# Designing a minibinder against leucine-rich repeat-containing protein 57

The target is leucine-rich repeat-containing protein 57 from Aphidinae, possibly a single domain of it.

Target sequence: MGNTASLKNHVETSRKTGVLNLSDSHLKQYPDSIDVLHSSLRNLELSKNKLKVLPKSIGQFKELKILNVSNNSLENLPEEINCLSKIETLQVNCNLLKSLPPMNNLIFLKRASFGDDQLSIFPEFLCELKHLEALDISKNNITQLPELIKQSKLVELNLNQNQIRKLPSALAQCPRLKTLRVEENCLELDDIPKELLTSSKVSLLCVEGNLFDMKSLLALEEYSIYMTRYTEVKKKMF

Starting binder sequence: SLKELIEEVREAQMEVNKEERSELRAALRELQQAINRNGGNRDSPEVQRAMAALEELVEELRARVAARRRAAQ

In silico complex, binder last:
């Protein structure tokens, strides 16, 4: 009666719903039996297990829109992740990733999260994804952002709890960036470009817990320009 | 200096395991909080203590890494 019978039931139900939820299911290995769902599965939830590897066959879920493998022990993602051409949401938080494979073919990706991994280099290829609006890459070891960031379509970028020591002026050129979270990084006041305050679209800038006193930031003339954007956005919402 | 200490933390984080990374983050958070509580005054005793604690942790973690490398040989 063990987990094999329960897994068979989940797979059978998933044929009808398009959703397979195997979260917190004590998996040490990817269950190959779910591969029968390649043509129909839209949502695969594998979070809170002990997976160390995703197989190449993960790329055969051609209809997949949501993949969650957060809270596992993944050290890598297979290159075949780039075959998930319909994916809209990818959650890979709380793993052991030191790098990401190219994901340029994930053209419908809207939300990605790699929080609490071991990334040291910002995954620059994400800046080219035209539909990527929300990126959480908090709790990594990132120290800088690429100039290519100005091409990204991100609306929300969460870099909290990294080791960023300078924000590039290219962030001010991001066409859609509204929310920028860089709390608990390693910024000094001069590491925040004046253009981010005066001439960007950012209306929520979260920089607490860096290496400067917040009152010093609030005293800048450039900060009052940003506060006008923050206030105007809040007024439109109410 | 604070710049040199932050670079030492960065270097250590590339060599330590996940639990040790968490220790470093916690110590860095304490320093960040001390700086903010003291209005950015890096000469304050609280900030100086937090810097010293972080520096000591970096030294300890480097020793742990070196010991693990010896044991693996």
């Amino acid at each position: 009666m063990g987990n094999t019978a329960s897994l068979k039931n989940h797979v059978e139900t998933s044929r009808k719903t398009g959703v397979l939820n195997l979260s917190d299911s004590h998996l040490k290995q990817y269950p190959d039996s779910i591969d029968v769902l390649h043509s129909s599965l839209r949502n695969l939830e594998l979070s809170k297990n002990k997976l160390k590897v995703l197989p190449k066959s993960i790329g055969q879920f051609k209809e997949l829109k949501i993949l969650n493998v957060s809270n596992n022990s993944l050290e890598n993602l297979p290159e075949e992740i780039n075959c998930l051409s319909k994916i809209e949401t990818l959650q890979v938080n709380c793993n052991l990733l030191k790098s990401l494979p190219p994901m340029n073919n994930l053209i419908f990706l809207k939300r990605a999260s790699f929080g609490d991994d071991q990334l040291s280099i910002f995954p620059e290829f994400l800046c080219e994804l035209k539909h990527l609006e929300a990126l959480d890459i908090s709790k990594n070891n990132i120290t800088q952002l690429p100039e290519l960031i100005k091409q990204s379509k991100l609306v929300e970028l969460n870099l909290n709890q990294n080791q960023i020591r300078k924000l590039p002026s290219a962030l001010a050129q991001c066409p859609r960036l509204k929310t920028l979270r860089v709390e608990e990084n390693c910024l000094e006041l001069d590491d925040i470009p004046k253009e981010l305050l005066t001439s960007s679209k950012v209306s929520l800038l979260c920089v607490e817990g860096n290496l400067f006193d917040m009152k010093s930031l609030l005293a800048l003339e450039e900060y009052s320009i940003y506060m006008t954007r923050y206030t105007e956005v809040k007024k439109k919402m109410f | 200096s604070l710049k040199e200490l932050i670079e030492e933390v960065r270097e250590a984080q590339m060599e330590v395991n996940k639990e040790e990374r968490s220790e470093l983050r916690a110590a860095l958070r304490e320093l960040q909080q001390a700086i903010n509580r003291n209005g950015g005054n890096r000469d304050s005793p609280e900030v100086q203590r937090a810097m010293a604690a972080l520096e000591e942790l970096v030294e300890e973690l480097r020793a742990r890494v070196a010991a693990r490398r010896r044991a693996a040989q």

The structures described here, and everything said about binding, are computed predictions rather than measurements.

## 1. Q32->K

Q32, in the binder's second helix, rests against target E184 and G209 and hydrogen-bonds to the backbone of N185 and G209. With lysine here, predicted binding is about the same, so the starting design remains the parent, the best design so far.

The lysine bonds to the backbone of target E184 and N185 and lies against G209 and L211, while binder N36 loses its bond to target N210. One set of polar contacts seems to have been traded for another of similar worth.

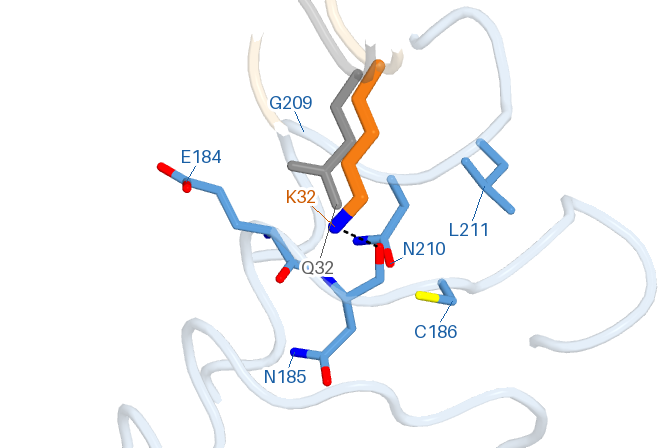
Q32->K beside target E184, N185, G209 and L211, with the old side chain gray, the new one orange and target residues blue. Dashes in these pictures mark polar contacts in a single prediction; the text goes by what most predictions agree on, which may be fewer bonds.

## 2. G39->H

G39 sits in a binder loop and only grazes target D213. The histidine variant ranks about level with the parent, which is kept.

The ring merely brushes target D213 and K215, and binder N36 again loses its backbone bond. The loop apparently has room for a side chain but offers it little to grip.

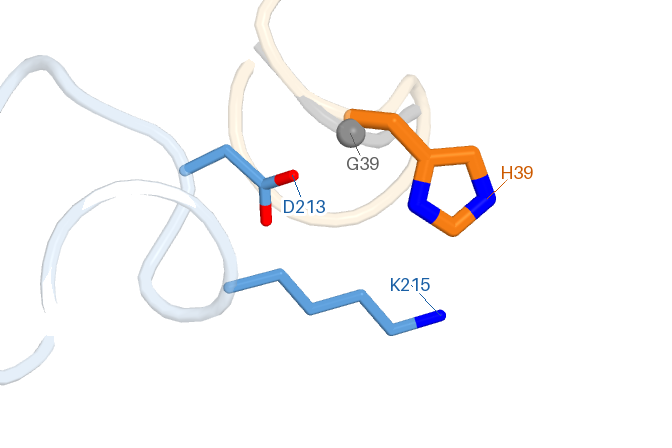
G39->H near target D213 and K215.

## 3. N36->D/R42->K

Binder N36, in helix 2, hydrogen-bonds to the backbone of target N210. The loop residue R42 forms a salt bridge with target E188 and bonds to the backbone of L211. Computed binding goes up, and this variant becomes the parent.

K42 preserves both of the arginine's interactions, while D36 switches to the backbone of target M214. A carboxylate is a good acceptor for a backbone NH, which could explain the gain, though neither mutation is tested alone.

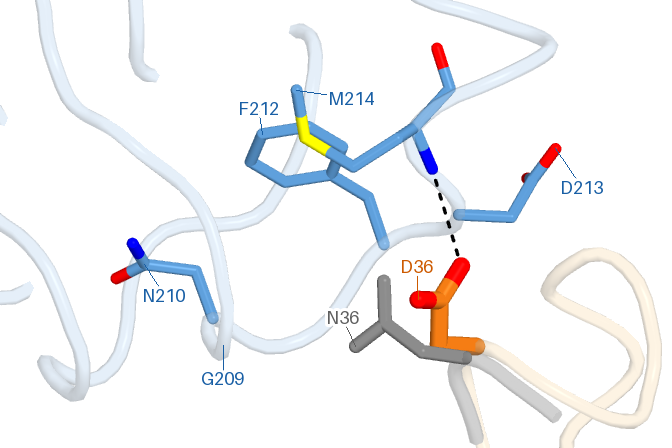
N36->D with target N210, F212, D213 and M214.

## 4. Q32->L/D36->A

In the parent, Q32 bonds to the backbone of target N185 and G209, and D36 to that of M214. Predicted binding is far weaker with both replaced, and the parent stands.

L32 touches target E184 and L211 without hydrogen bonding, A36 has no lasting contact, and binder I35 comes away from target F212. Nonpolar side chains cannot satisfy backbone polar groups, so the missing bonds are a likely cause. How the cost divides between the positions is unknown.

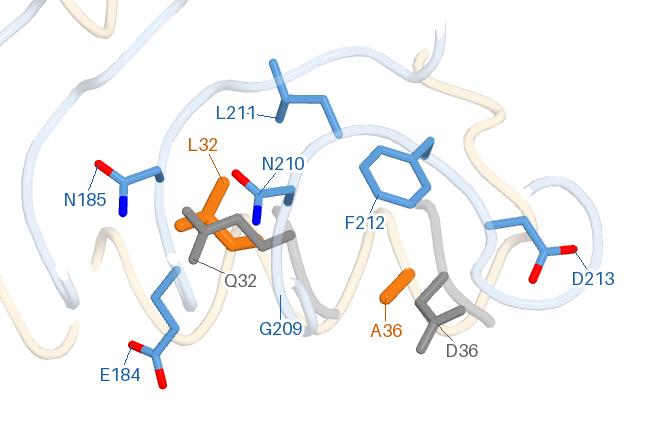
Q32->L/D36->A facing target E184, N185 and the stretch from G209 to D213.

## 5. Q32->R/Q33->A

Binder Q32 lies against target E184, G209 and N210, while its helix neighbour Q33 has no persistent partner. The variant ranks lower and is dropped.

R32 hydrogen-bonds to the backbone of target E184, N185 and G209, and A33 remains out of contact. These contacts do not explain the decline, which could come from either mutation. A well-bonded side chain does not guarantee a better prediction.

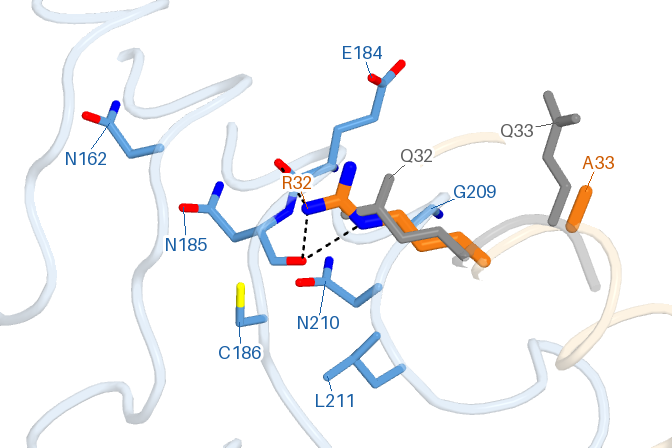
Q32->R/Q33->A with target E184, N185, G209 and N210.

## 6. Q13->H/R29->E

Q13, in binder helix 1, lightly contacts target N141 and Q163. R29, in helix 2, forms a salt bridge with target E184. Computed binding goes down sharply, so neither mutation is kept.

The binder can no longer be placed reliably, leaving no new contacts to interpret. Putting a glutamate opposite target E184 would turn attraction into repulsion, a plausible cause, although H13 may contribute too.

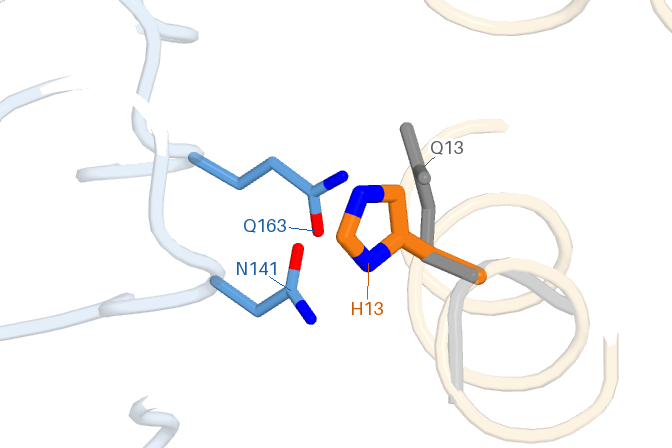
Q13->H near target N141 and Q163, with the variant laid onto the parent's pose.

## 7. I6->F

I6, in binder helix 1, nestles against target C186 and L211. Phenylalanine makes predicted binding weaker, and the parent is retained.

The ring reaches the same target residues, but binder Q32 loses contact with target E184. This hydrophobic patch may accommodate a rigid aromatic ring less easily than a smaller aliphatic side chain.

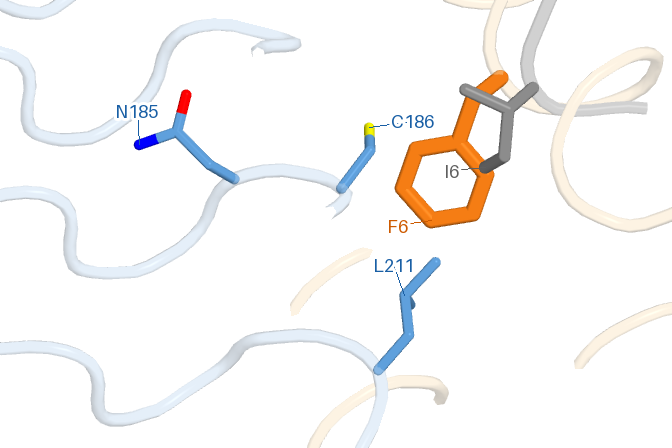
I6->F against target C186 and L211.

## 8. E7->M/R25->W

Binder E7, in helix 1, pairs with target R165 in a salt bridge. R25, in helix 2, lies along target K139 and bonds to its backbone. This variant ranks far lower and is discarded.

M7 still touches target R165 but cannot complement its charge. W25 moves over to target Q161 and N162, giving up the backbone bond. Each mutation exchanges a polar interaction for simple packing, and either could be costly on so polar a surface.

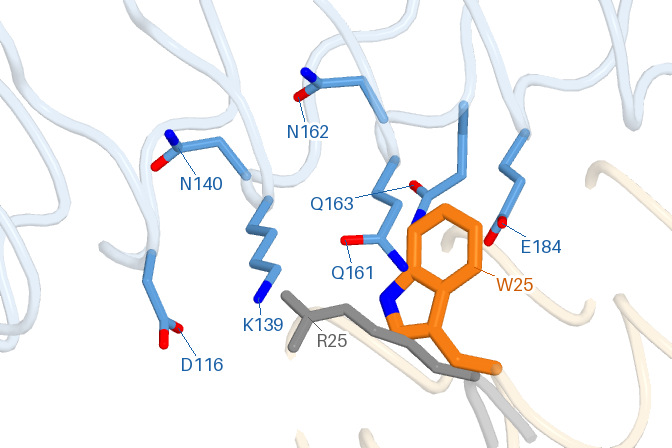
R25->W among target K139, N140, Q161 and N162.

## 9. M14->H/R25->H

M14, in binder helix 1, skims target N141, and R25 holds the backbone of target K139. The result is a large fall in computed binding, and the parent is unchanged.

H14 makes only glancing contact with target S120, as does H25 with N141, Q161 and Q163. Histidine probably lacks the reach to do arginine's job at position 25, though the effect of H14 cannot be separated out.

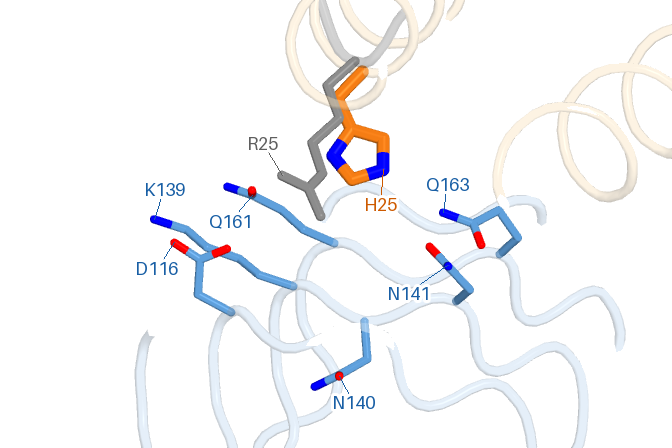
R25->H with target K139, N141, Q161 and Q163.

## 10. K3->N/D36->H

K3, near the start of binder helix 1, has only marginal contact with target E188, while D36 bonds to the backbone of target M214. Predicted binding is weaker, and the pair is not carried forward.

N3 gains a hydrogen bond to target R165, but H36 finds no stable partner and binder I35 loses target F212. The same losses accompany alanine at position 36, suggesting that the aspartate helps seat this end of the helix. Both observations come from double mutants, however.

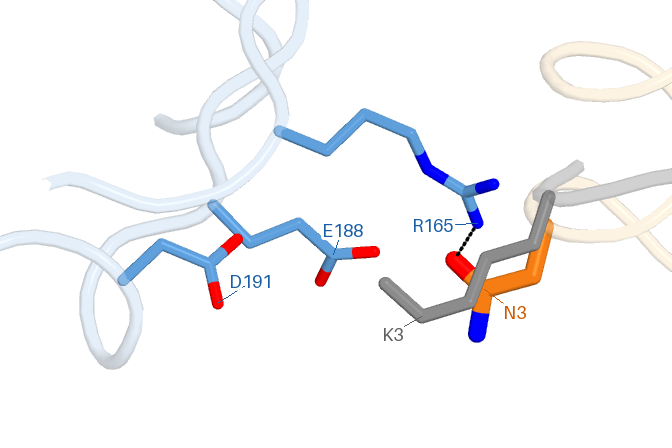
K3->N near target R165, E188 and D191.

## 11. R25->W/K42->I

Binder R25 bonds to the backbone of target K139, and K42 engages target E188 and the backbone of L211. The variant ranks far below the parent, which stays.

No dependable binding arrangement emerges. Removing positive, hydrogen-bonding side chains at well-separated sites may loosen both ends of the interface. Every replacement of R25 so far has fared badly, but always alongside another mutation.

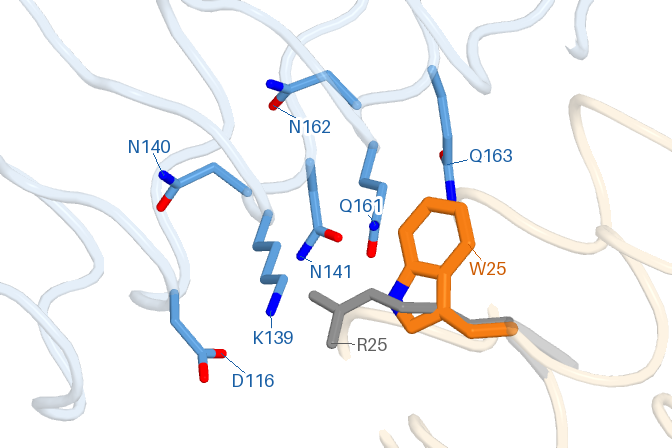
R25->W near target D116, K139 and Q161, with the variant laid onto the parent's pose.

## 12. Q32->M

Binder Q32, which bonds to the backbone of target N185 and G209, now changes alone. With methionine, computed binding goes down steeply, and the mutation is rejected.

The binder shifts, and M32 settles against target L211, F212 and D213. Binder I6 leaves target C186, R10 leaves T143, and R25 loses its bond to K139. New contacts from I6 and R10 to target E188 do not compensate. Methionine is close to glutamine in size, so polarity at position 32 probably helps hold the binder in register.

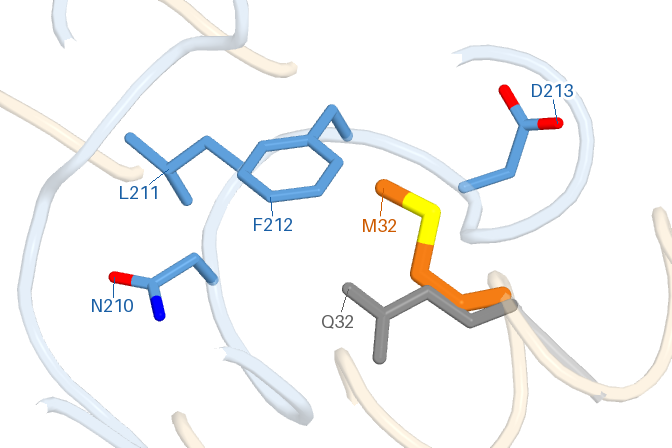
Q32->M with target N210, L211, F212 and D213, with the old binder laid onto the new pose.

## 13. K18->R

K18, in binder helix 2, makes no consistent contact with the target. Predicted binding is stronger with arginine, and this variant becomes the parent.

R18 forms a salt bridge with target D116, lies against C94, and hydrogen-bonds to the backbone of C94, N95 and D116. Binder R25 also picks up contact with target Q161. The charge is unchanged, so the benefit likely comes from the longer reach of arginine and its guanidinium group, which can donate hydrogen bonds in several directions.

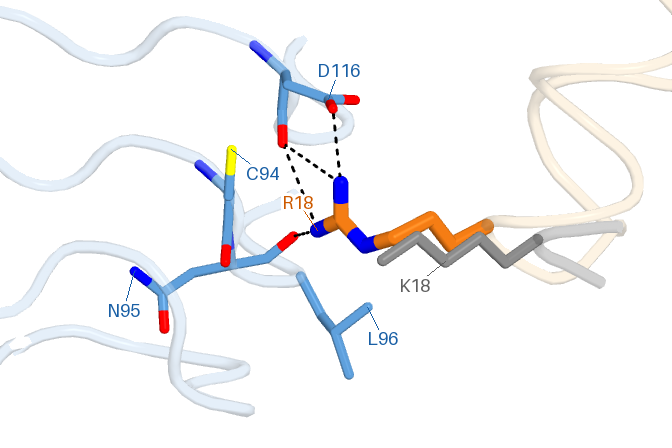
K18->R with target C94, N95, L96 and D116.

## 14. D36->Q

Binder D36 still bonds to the backbone of target M214. The glutamine variant ranks lower, so aspartate stays.

Q36 keeps that bond and adds one to target D213, yet binder R25 loses contact with target Q161 and R29 no longer lies against E184. The local contacts do not account for the result. Perhaps a short, charged side chain positions the helix better than a longer, neutral one.

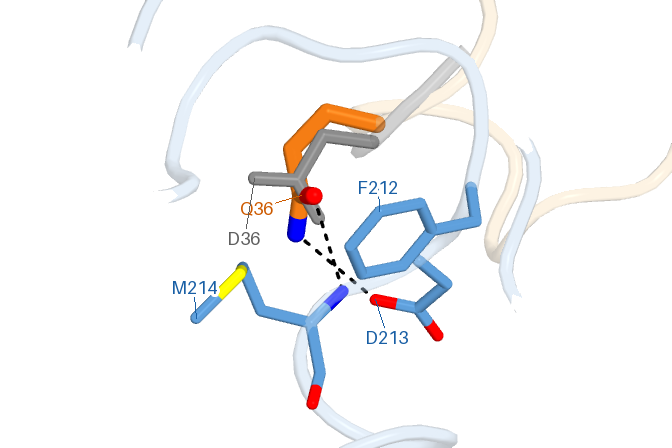
D36->Q beside target F212, D213 and M214.

## 15. I6->L/Q32->H

In the current parent, binder I6 touches target C186. Q32 lies against target E184, G209 and N210 and bonds to the backbone of N185 and G209. Computed binding goes up, and both mutations are kept.

L6 leans on target L211 instead. H32 retains the glutamine's packing partners and the bond to G209, though not the one to N185. A flat, polar ring may fit this spot well, or leucine may suit the hydrophobic patch better; the pair leaves the credit unassigned.

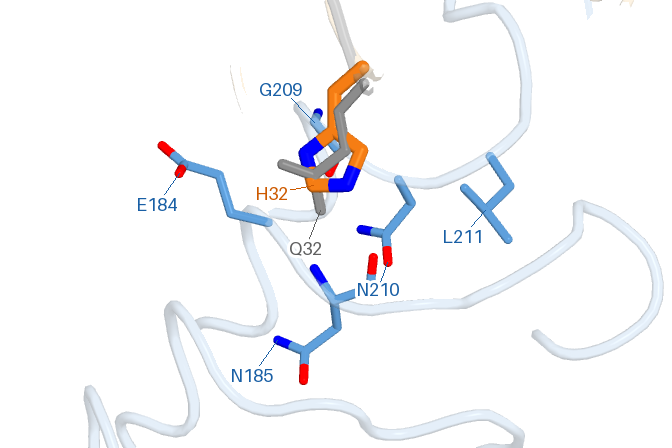
Q32->H with target E184, N185, G209 and N210.

## What the predictions favor

The best design overall carries I6->L/K18->R/Q32->H/N36->D/R42->K. It ranks far higher than the start, and its interface is predicted with confidence.

Final binder sequence: SLKELLEEVREAQMEVNREERSELRAALRELHQAIDRNGGNKDSPEVQRAMAALEELVEELRARVAARRRAAQ

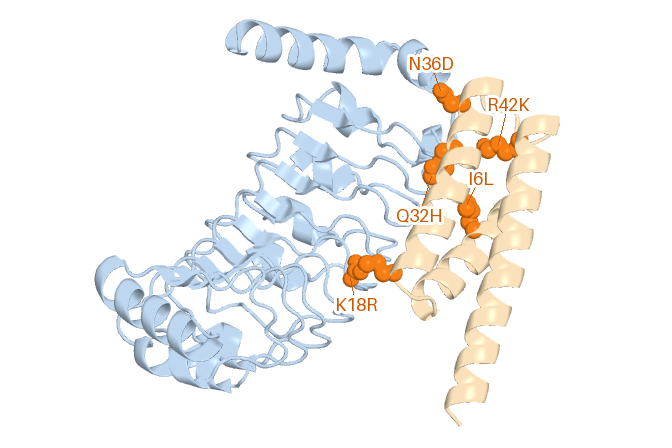
The whole final complex, with the target pale blue, the binder pale orange and the side chains that differ from the start shown as orange spheres.

This target mostly presents loops, and the predictions favor side chains that bond to their exposed backbone or pair with their acidic residues. In the final model, binder R18 and R25 both form salt bridges with target D116 while bonding to the backbone of N95 and K139, respectively. Binder R29 pairs with target E184, and K42 with E188. The arginine at position 18 is the only gain traced to a single mutation.

Binder position 32 favors a polar side chain against target E184, G209 and N210: histidine in the best design, with glutamine and lysine also workable. Position 36 favors aspartate, facing the backbone of target M214. Aliphatic binder residues L2, L6 and I35 cover target L211, with I35 also reaching F212. Binder R10 and Q13 add hydrogen bonds to target N141 and Q163, though their individual worth is untested.

The predictions argue against a nonpolar residue at binder position 32, phenylalanine at 6 and glutamine at 36. On the less direct evidence of double mutants, they also discourage replacing R25, reversing the charge at 29, and giving up the polar anchors at 36 and 42.